User: The target is the sulfur relay protein TusB from the Asgard group, or possibly one domain of it, and the binder is a nanobody.

Target: MSHSRVVVDMMKYLIWLSSDCRDLTEIVGALKKGGHEVGILLVQDGTYLADKGCSESKKLKEFGTKLYASKHHVEERGIGNRLTTVVELVDVGKVVDVIMEEYDKVISL

Starting nanobody: QVQLQESGGGLVAAGGSLRLSCAASGNNVRFYLMGWYRQAPGKERELVASITSKGKIKYADSVKGRFTISRDNAKNTVYLAMASLKPEDTAVYYCAALVAEYDEETGEYPDFTLYWGQGTQVTVSS

Structure prediction before any mutation:
């Protein structure tokens, strides 16, 4: 009887975060444990997750995921000099490309 | 201000069909991306289908071949034709639009937001 190899389908998940200073550890951990790649897009008040005043911002660094943030929302909130980690600042055109071309699934939080 | 008005949800037997509609309105805005998300009890809201203003389409793998998204740019209306429905498709379906708002000071559309409808329940009975 031949032995077939079980292959886990890797998917690329984008977490679209619009809520303030949310702890993403559980969802990022679960997706990575499932063998998936994770990216995080910070928009509106979600950009505060990368601000040094957010209690959860240190965890953001530790995820090792691709990070994006809306350039406009960062500037509007005046937090550009306060970001605790490297994020790619994006405009709306790049956001469309990220959603449509770079990720398989989008989760909105 | 942007408004999204959804219709077309309901109760349907497994294997059945539904068609969702979402009419979008707003002044001095650009609708870059429109689509549908869904949220089942105890789960996060996830993308089902999206369509750009240029007609590029993306589907979640779980709905490919069963769902069809289309868009009427003149009316800013997006549709989701749902066929071969399964109990696992049961969720609240939300219309979503990625909208950029005009800024008179710059003459550009820099401020983008993902706007949401109020949701329409789709229930697929076994």
């Amino acid at each position: 009887m031949s032995h077939s190899r079980v292959v886990v389908d890797m998917m690329k998940y984008l977490i679209w975060l619009s809520s303030d200073c949310r702890d993403l550890t559980e969802i990022v951990g679960a997706l990575k444990k499932g063998g998936h790649e994770v990216g995080i897009l910070l928009v509106q008040d979600g950009t505060y997750l990368a601000d040094k005043g957010c209690s959860e911002s240190k965890k953001l660094k530790e995820f090792g995921t691709k990070l994006y943030a809306s350039k406009h929302h960062v500037e509007e909130r005046g937090i550009g000099n306060r970001l605790t980690t490297v994020v790619e600042l994006v405009d709306v055109g790049k956001v469309v490309d990220v959603i449509m071309e770079e990720y398989d699934k989008v989760i909105s939080l | 201000q942007v408004q999204l008005q959804e219709s077309g949800g309901g109760l349907v037997a497994a294997g059945g069909s539904l068609r969702l509609s979402c009419a979008a309105s707003g002044n001095n805005v650009r609708f870059y991306l429109m689509g549908w998300y869904r949220q089942a009890p105890g789960k996060e809201r996830e993308l089902v289908a999206s369509i750009t203003s240029k007609g590029k389409i993306k589907y979640a793998d779980s709905v490919k071949g069963r769902f069809t998204i289309s868009r009427d740019n003149a009316k800013n209306t997006v549709y989701l034709a749902m066929a071969s429905l399964k109990p696992e498709d049961t969720a609240v379906y939300y219309c979503a639009a990625l909208v950029a708002e005009y800024d008179e000071e710059t003459g550009e559309y820099p401020d983008f937001t993902l706007y949401w409808g109020q949701g329409t329940q789709v229930t697929v009975s076994s």

Where is the site?

Model: It spans the target's helical His72, His73, Glu76, Val92, Val96, Ile99 and Met100, strand residues such as Trp16, Val43 and Ser70, and loop residues including Gln44 and Tyr103. Numbering is sequential along each chain, without antibody numbering conventions. All structures and outcomes here are computed and untested by experiment.

User: Is the variant with p.Asp111His and p.Leu114Ala, both in CDR3, expected to keep, gain or lose binding?

Model: It is likely to lose a great deal. Asp111 hydrogen-bonds to target His73 and rests against His72, while Leu114 lies against target Trp16. Neither replacement keeps a steady contact, and the nanobody docks differently. The substitutions come together, so neither can be blamed alone.

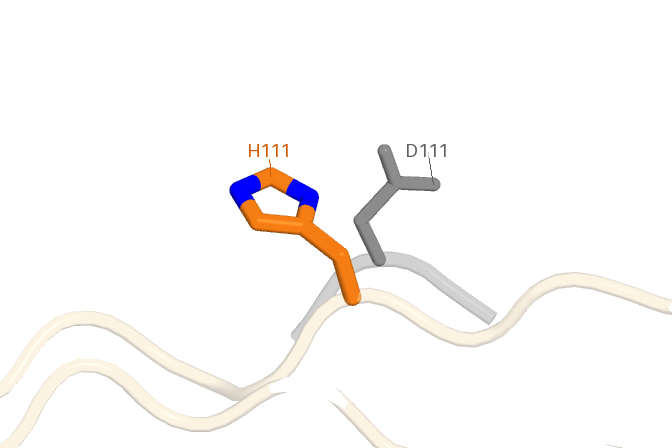
Close-up of p.Asp111His with the old binder laid onto the new pose, old side chain gray and new orange; target residues, blue in these close-ups, are too distant to appear. These views use one predicted model apiece and draw its polar contacts as dashes; the text follows the consensus of the predictions, so the two can differ.

User: Does p.Phe112Lys, in CDR3, enhance affinity over the starting design?

Model: No, predicted affinity is greatly diminished. Phe112 nestles among target Val43, Ser70, Asp91, Val92 and Val95, and lysine yields no reliable docking. Burying a charge among those valines is probably costly.

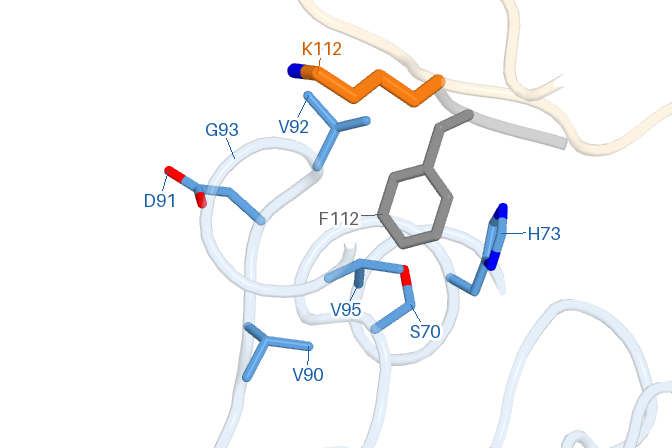
The p.Phe112Lys variant laid onto the earlier pose, with target Ser70, His73, Val92 and Val95.

User: Would p.Phe112Val compromise the binder's hold?

Model: Yes, severely, by prediction. Again no dependable pose emerges. Valine is nonpolar, but its short, branched side chain presumably cannot fill the space the ring occupies.

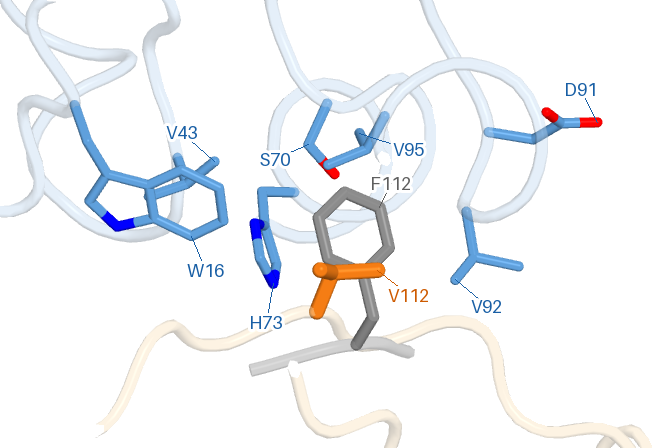
Close-up of p.Phe112Val with target Trp16, Val43, Ser70, Val92 and Val95.

User: How is binding affected by p.Lys58Val in CDR2?

Model: Negatively, in the prediction. Lys58 touches target Met100 and Asp104 and hydrogen-bonds to the backbone of Tyr103. Valine keeps only Met100, and binder Phe112 loses its backbone bond to target His73. New framework contacts apparently do not compensate.

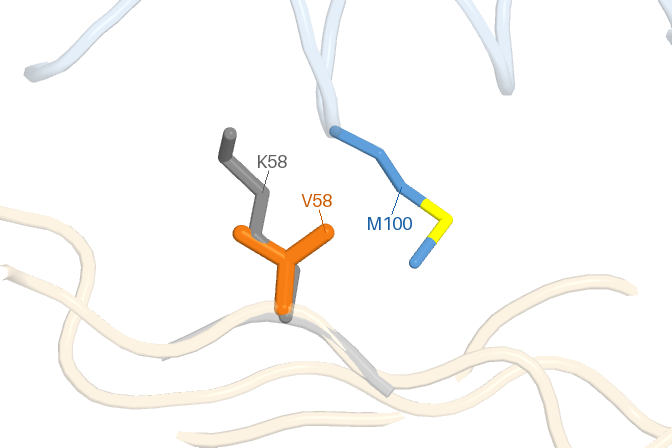
Close-up of p.Lys58Val and target Met100, with the old binder laid onto the new pose.

User: Would p.Leu33Lys, in CDR1, be preferred over the starting design?

Model: No, the starting design is predicted to bind far better. Leu33 covers target Ile99 and Met100, whereas the lysine variant cannot be placed with confidence. A charge probably suits this greasy patch poorly.

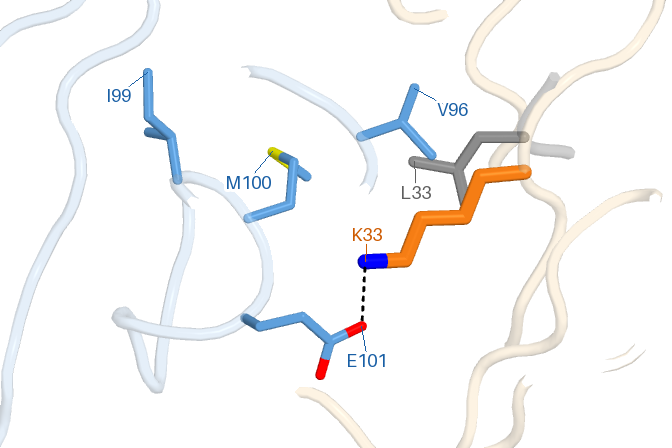
Close-up of p.Leu33Lys with target Val96, Ile99, Met100 and Glu101.

User: Should p.Lys58Phe keep, gain or lose binding?

Model: It is likely to lose heavily, and its placement is uncertain. Like valine, phenylalanine cannot donate lysine's hydrogen bond to the target backbone, and its bulk may add to the trouble.

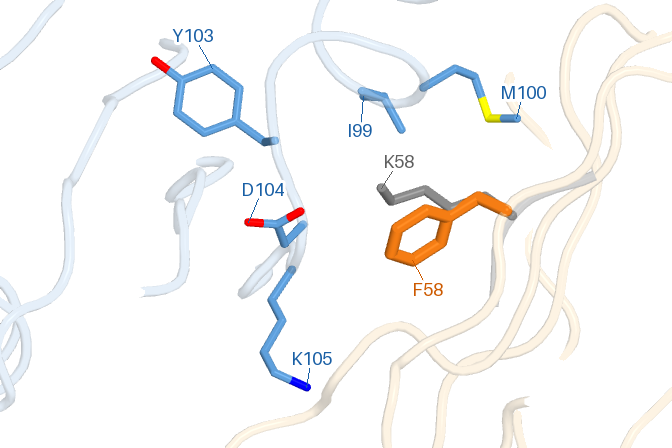
Close-up of p.Lys58Phe with target Ile99, Met100, Tyr103 and Asp104.

User: Does p.Leu98Ile, in CDR3, enhance affinity?

Model: Yes, predicted affinity is greatly enhanced, and this becomes the working design. Leu98 touches target Trp16 and Val92, while isoleucine keeps only Trp16. Binder Leu33 also leaves target Ile99, and binder Lys58 leaves Asp104. The contacts do not explain the gain; branching nearer the backbone might steady CDR3.

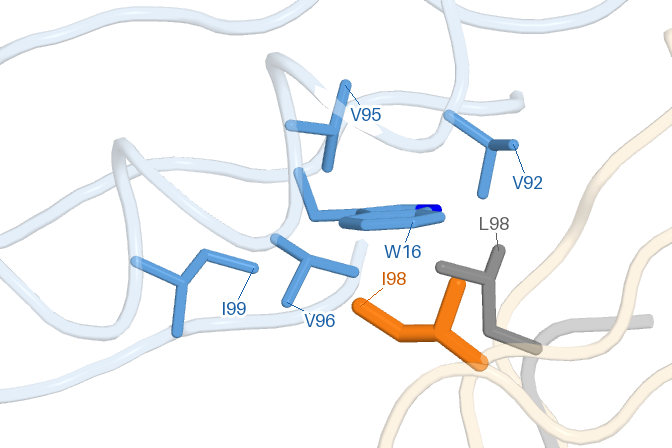
Close-up of p.Leu98Ile with target Trp16, Val92, Val95 and Ile99.

User: Would p.Tyr109His, in CDR3, loosen the working design's hold?

Model: Yes, it would probably weaken it. Tyr109 only grazes target Val92, and histidine makes no lasting contact. So small a change at the interface hardly accounts for the loss.

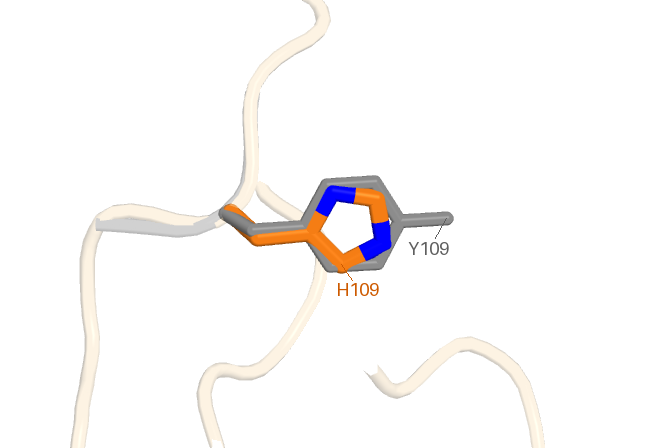
Close-up of p.Tyr109His, with no target residue near enough to draw.

User: How is binding affected by p.Tyr109Leu?

Model: Very negatively, as modelled. Leucine brushes target Val92 just as tyrosine does, and binder Leu33 even regains target Ile99. Since both replacements fare worse, tyrosine may support the loop's own shape.

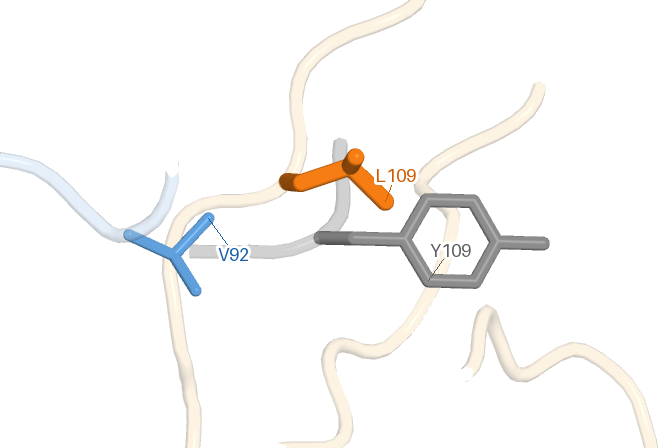
Close-up of p.Tyr109Leu with target Val92.

User: Would p.Phe112Tyr be preferred over the working design?

Model: No, neither is predicted to bind better, so phenylalanine stays. Tyrosine keeps target Trp16, Ser70, Val92 and Val95, trades Val43 for Asp91, and hydrogen-bonds to the backbone of Val90. That bond may just repay the cost of burying a hydroxyl.

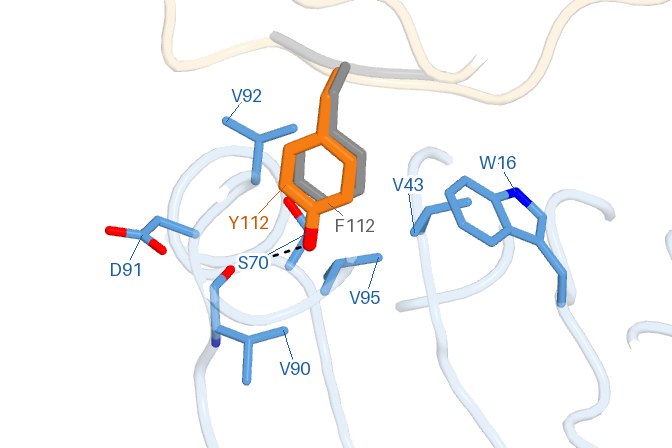
Close-up of p.Phe112Tyr with target Trp16, Ser70, Val90, Val92 and Val95.

User: Is p.Tyr32Asn in CDR1, together with p.Thr113Asp in CDR3, expected to keep, gain or lose binding?

Model: It is likely to gain, and both enter the working design. Asn32 touches target Val92 as tyrosine does. Thr113 hydrogen-bonds to target Gln44, whereas Asp113 bonds to Trp16, plausibly accepting from its indole NH, and binder Asp111 takes up Gln44. This richer network may help, but neither substitution is tested alone.

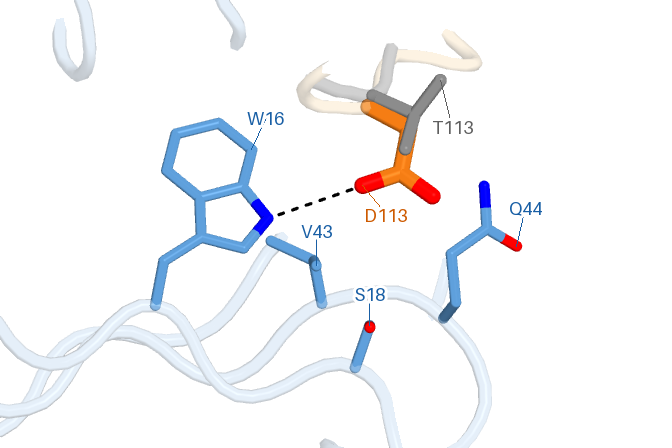
Close-up of p.Thr113Asp with target Trp16, Ser18, Val43 and Gln44.

User: Does p.Leu33Phe enhance affinity over that design?

Model: No, predicted affinity is comparable, and leucine stays. Leu33 now meets target Val96 and Met100. The ring adds Ile99, but binder Lys58 loses a hydrogen bond to that residue's backbone, so the effects may cancel.

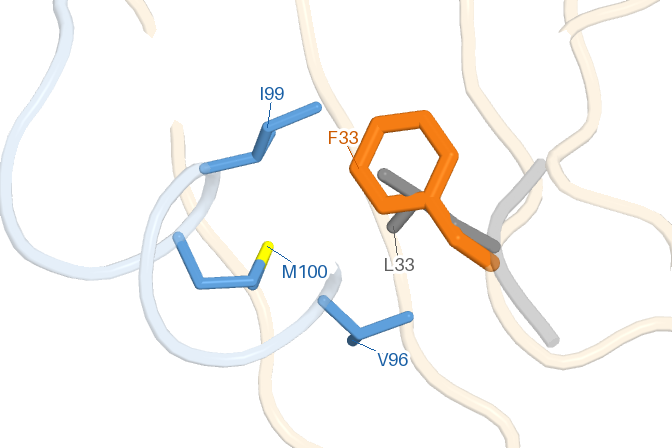
Close-up of p.Leu33Phe with target Val96, Ile99 and Met100.

User: Would p.Asp111Tyr compromise the hold?

Model: Unlikely; the hold probably stays the same, so aspartate remains. Asp111 hydrogen-bonds to target Gln44 and His73 but sits near the like-charged Glu76. Tyrosine instead lies against His72, His73 and Glu76, while binder Asp113 bonds to Gln44. Broader contact and less repulsion may offset the lost bonds.

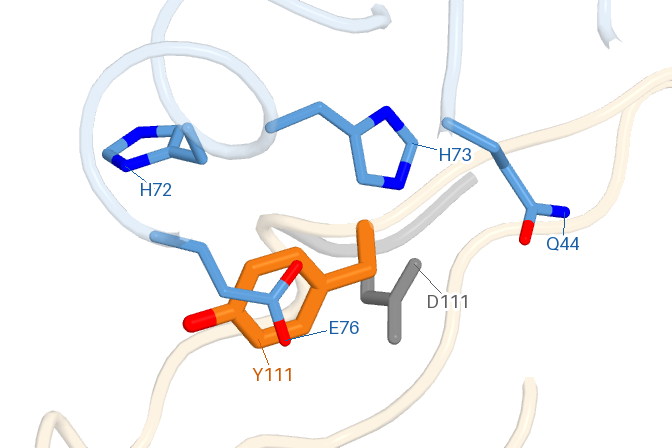
Close-up of p.Asp111Tyr with target Gln44, His72, His73 and Glu76.

User: How is binding affected by p.Asp111Val?

Model: Very negatively, by prediction, with no trustworthy pose. Valine offers neither aspartate's hydrogen bonds nor tyrosine's broad surface, so removing the charge near target Glu76 seems insufficient by itself.

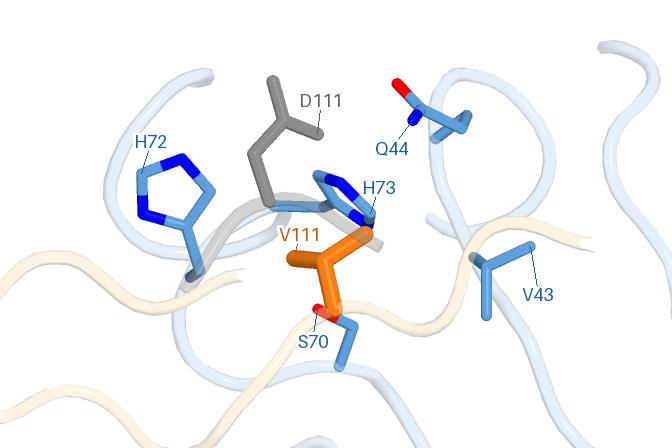
The p.Asp111Val variant laid onto the earlier pose, with target Gln44, His72 and His73.

User: Would p.Phe112Leu be preferred over the working design?

Model: No, they are expected to bind about equally, and phenylalanine stays. Leucine keeps target Ser70 and Val92 but gives up Trp16, Val43, Asp91 and Val95, and its backbone bond moves from Gln44 to His73. The pose shifts, bringing framework contacts with target Ile107 and Ser108 that may compensate. Leucine also reaches farther than valine.

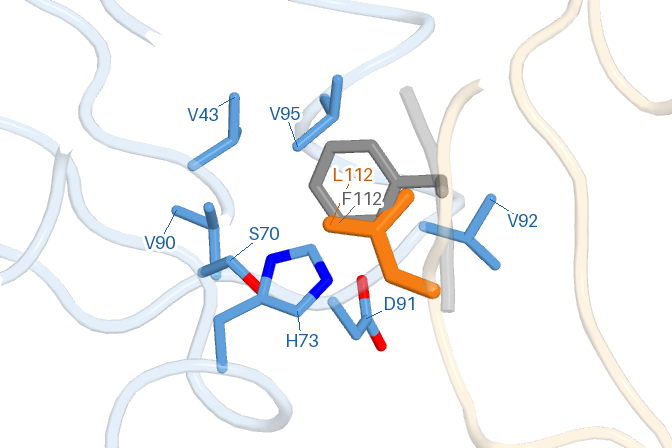
Close-up of p.Phe112Leu with target Val43, Ser70, His73, Val92 and Val95.

User: Should p.Asn32Leu with p.Leu114Gln keep, gain or lose binding?

Model: The pair is likely to lose. Leu32 still touches target Val92, and Gln114 keeps Trp16 while adding a hydrogen bond to Ser108. However, binder Asp113 loses its bond to target Trp16, and binder Glu44 its bond to target Tyr13. Those losses may matter more, though either substitution could be responsible.

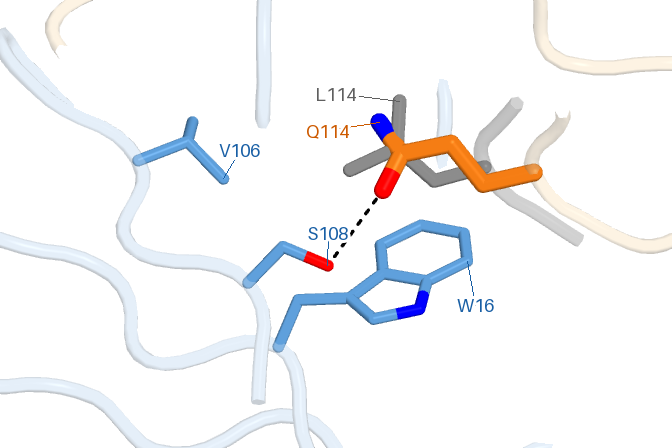
Close-up of p.Leu114Gln with target Trp16, Val106 and Ser108.

User: Does p.Pro110Gln, in CDR3, enhance affinity?

Model: Yes, predicted affinity is enhanced, and it joins the working design. Proline touches only target His72. Glutamine also reaches Asp91 and Val92 and hydrogen-bonds to the Val92 backbone, probably anchoring the loop. Binder Asp103 settles against target His72 too, despite nearby Glu76.

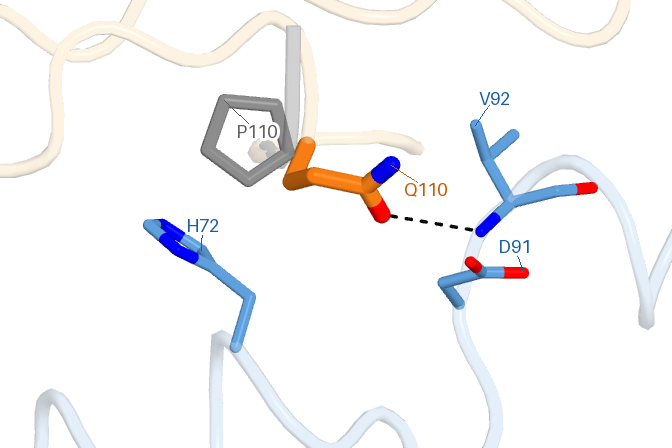
Close-up of p.Pro110Gln with target His72, Asp91 and Val92.

User: Would p.Gln110Leu compromise that design's hold?

Model: Yes, probably severely. Leucine retains only target His72, and binder Asp103 and Asp111 both lose their contact with it. As neither leucine nor proline can make glutamine's hydrogen bond, the amide appears to be what counts.

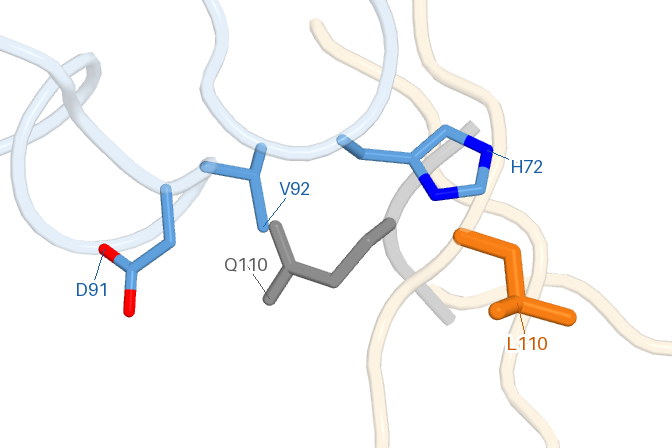
Close-up of p.Gln110Leu with target His72, Asp91 and Val92.

User: How is binding affected by p.Ala100Val with p.Asp113Asn, both in CDR3?

Model: Negatively, as computed. Ala100 skims target Val92, while valine has no steady contact. Asn113 hydrogen-bonds to target Gln44 in place of Trp16. The pose shifts, and binder Glu44 loses its bond to target Tyr13 and its salt bridge to Lys105. The substitutions' separate effects are unknown.

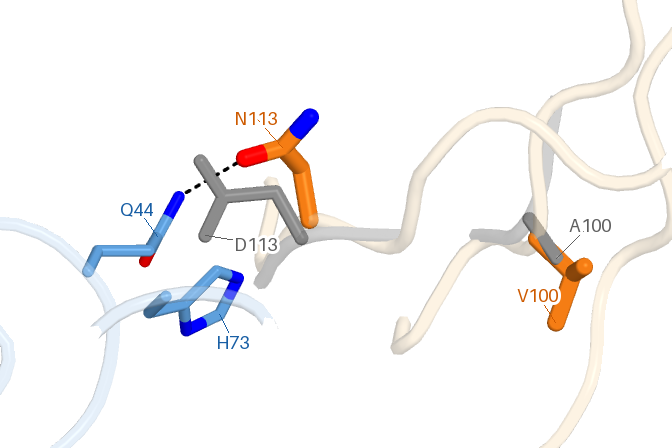
Close-up of p.Asp113Asn and p.Ala100Val with target Gln44 and His73, the old binder laid onto the new pose.

User: Which design is best overall?

Model: The one carrying p.Tyr32Asn, p.Leu98Ile, p.Pro110Gln and p.Thr113Asp. It is predicted to bind far better than the start, with a confidently modelled interface.

Final nanobody: QVQLQESGGGLVAAGGSLRLSCAASGNNVRFNLMGWYRQAPGKERELVASITSKGKIKYADSVKGRFTISRDNAKNTVYLAMASLKPEDTAVYYCAAIVAEYDEETGEYQDFDLYWGQGTQVTVSS

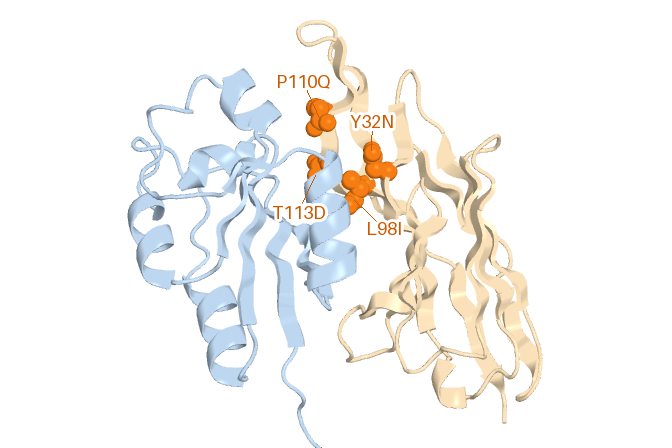
The final complex, target pale blue and binder pale orange, with side chains that differ from the start as orange spheres.

User: What does this target want from a binder?

Model: The predictions favor a nonpolar center with well-placed hydrogen bonds around it. Binder position 112 needs an aromatic ring or leucine near target Ser70 and Val92, and position 33 needs leucine or phenylalanine over target Val96 and Met100. Against target Trp16, isoleucine is favored at binder position 98, with leucine retained at 114.

Among the binder's polar contacts, the predictions favor Gln110 and Lys58 for their bonds to the target backbone, and aspartate or tyrosine at 111 beside the target's histidines. Binder Asp113, bonding to target Trp16, is favored together with Asn32, and Tyr109 is worth keeping despite its slight contact.

The choices to avoid in the binder are lysine at 33 or 112, valine at 111 or 112, nonpolar replacements at 58 or 110, and histidine or leucine at 109.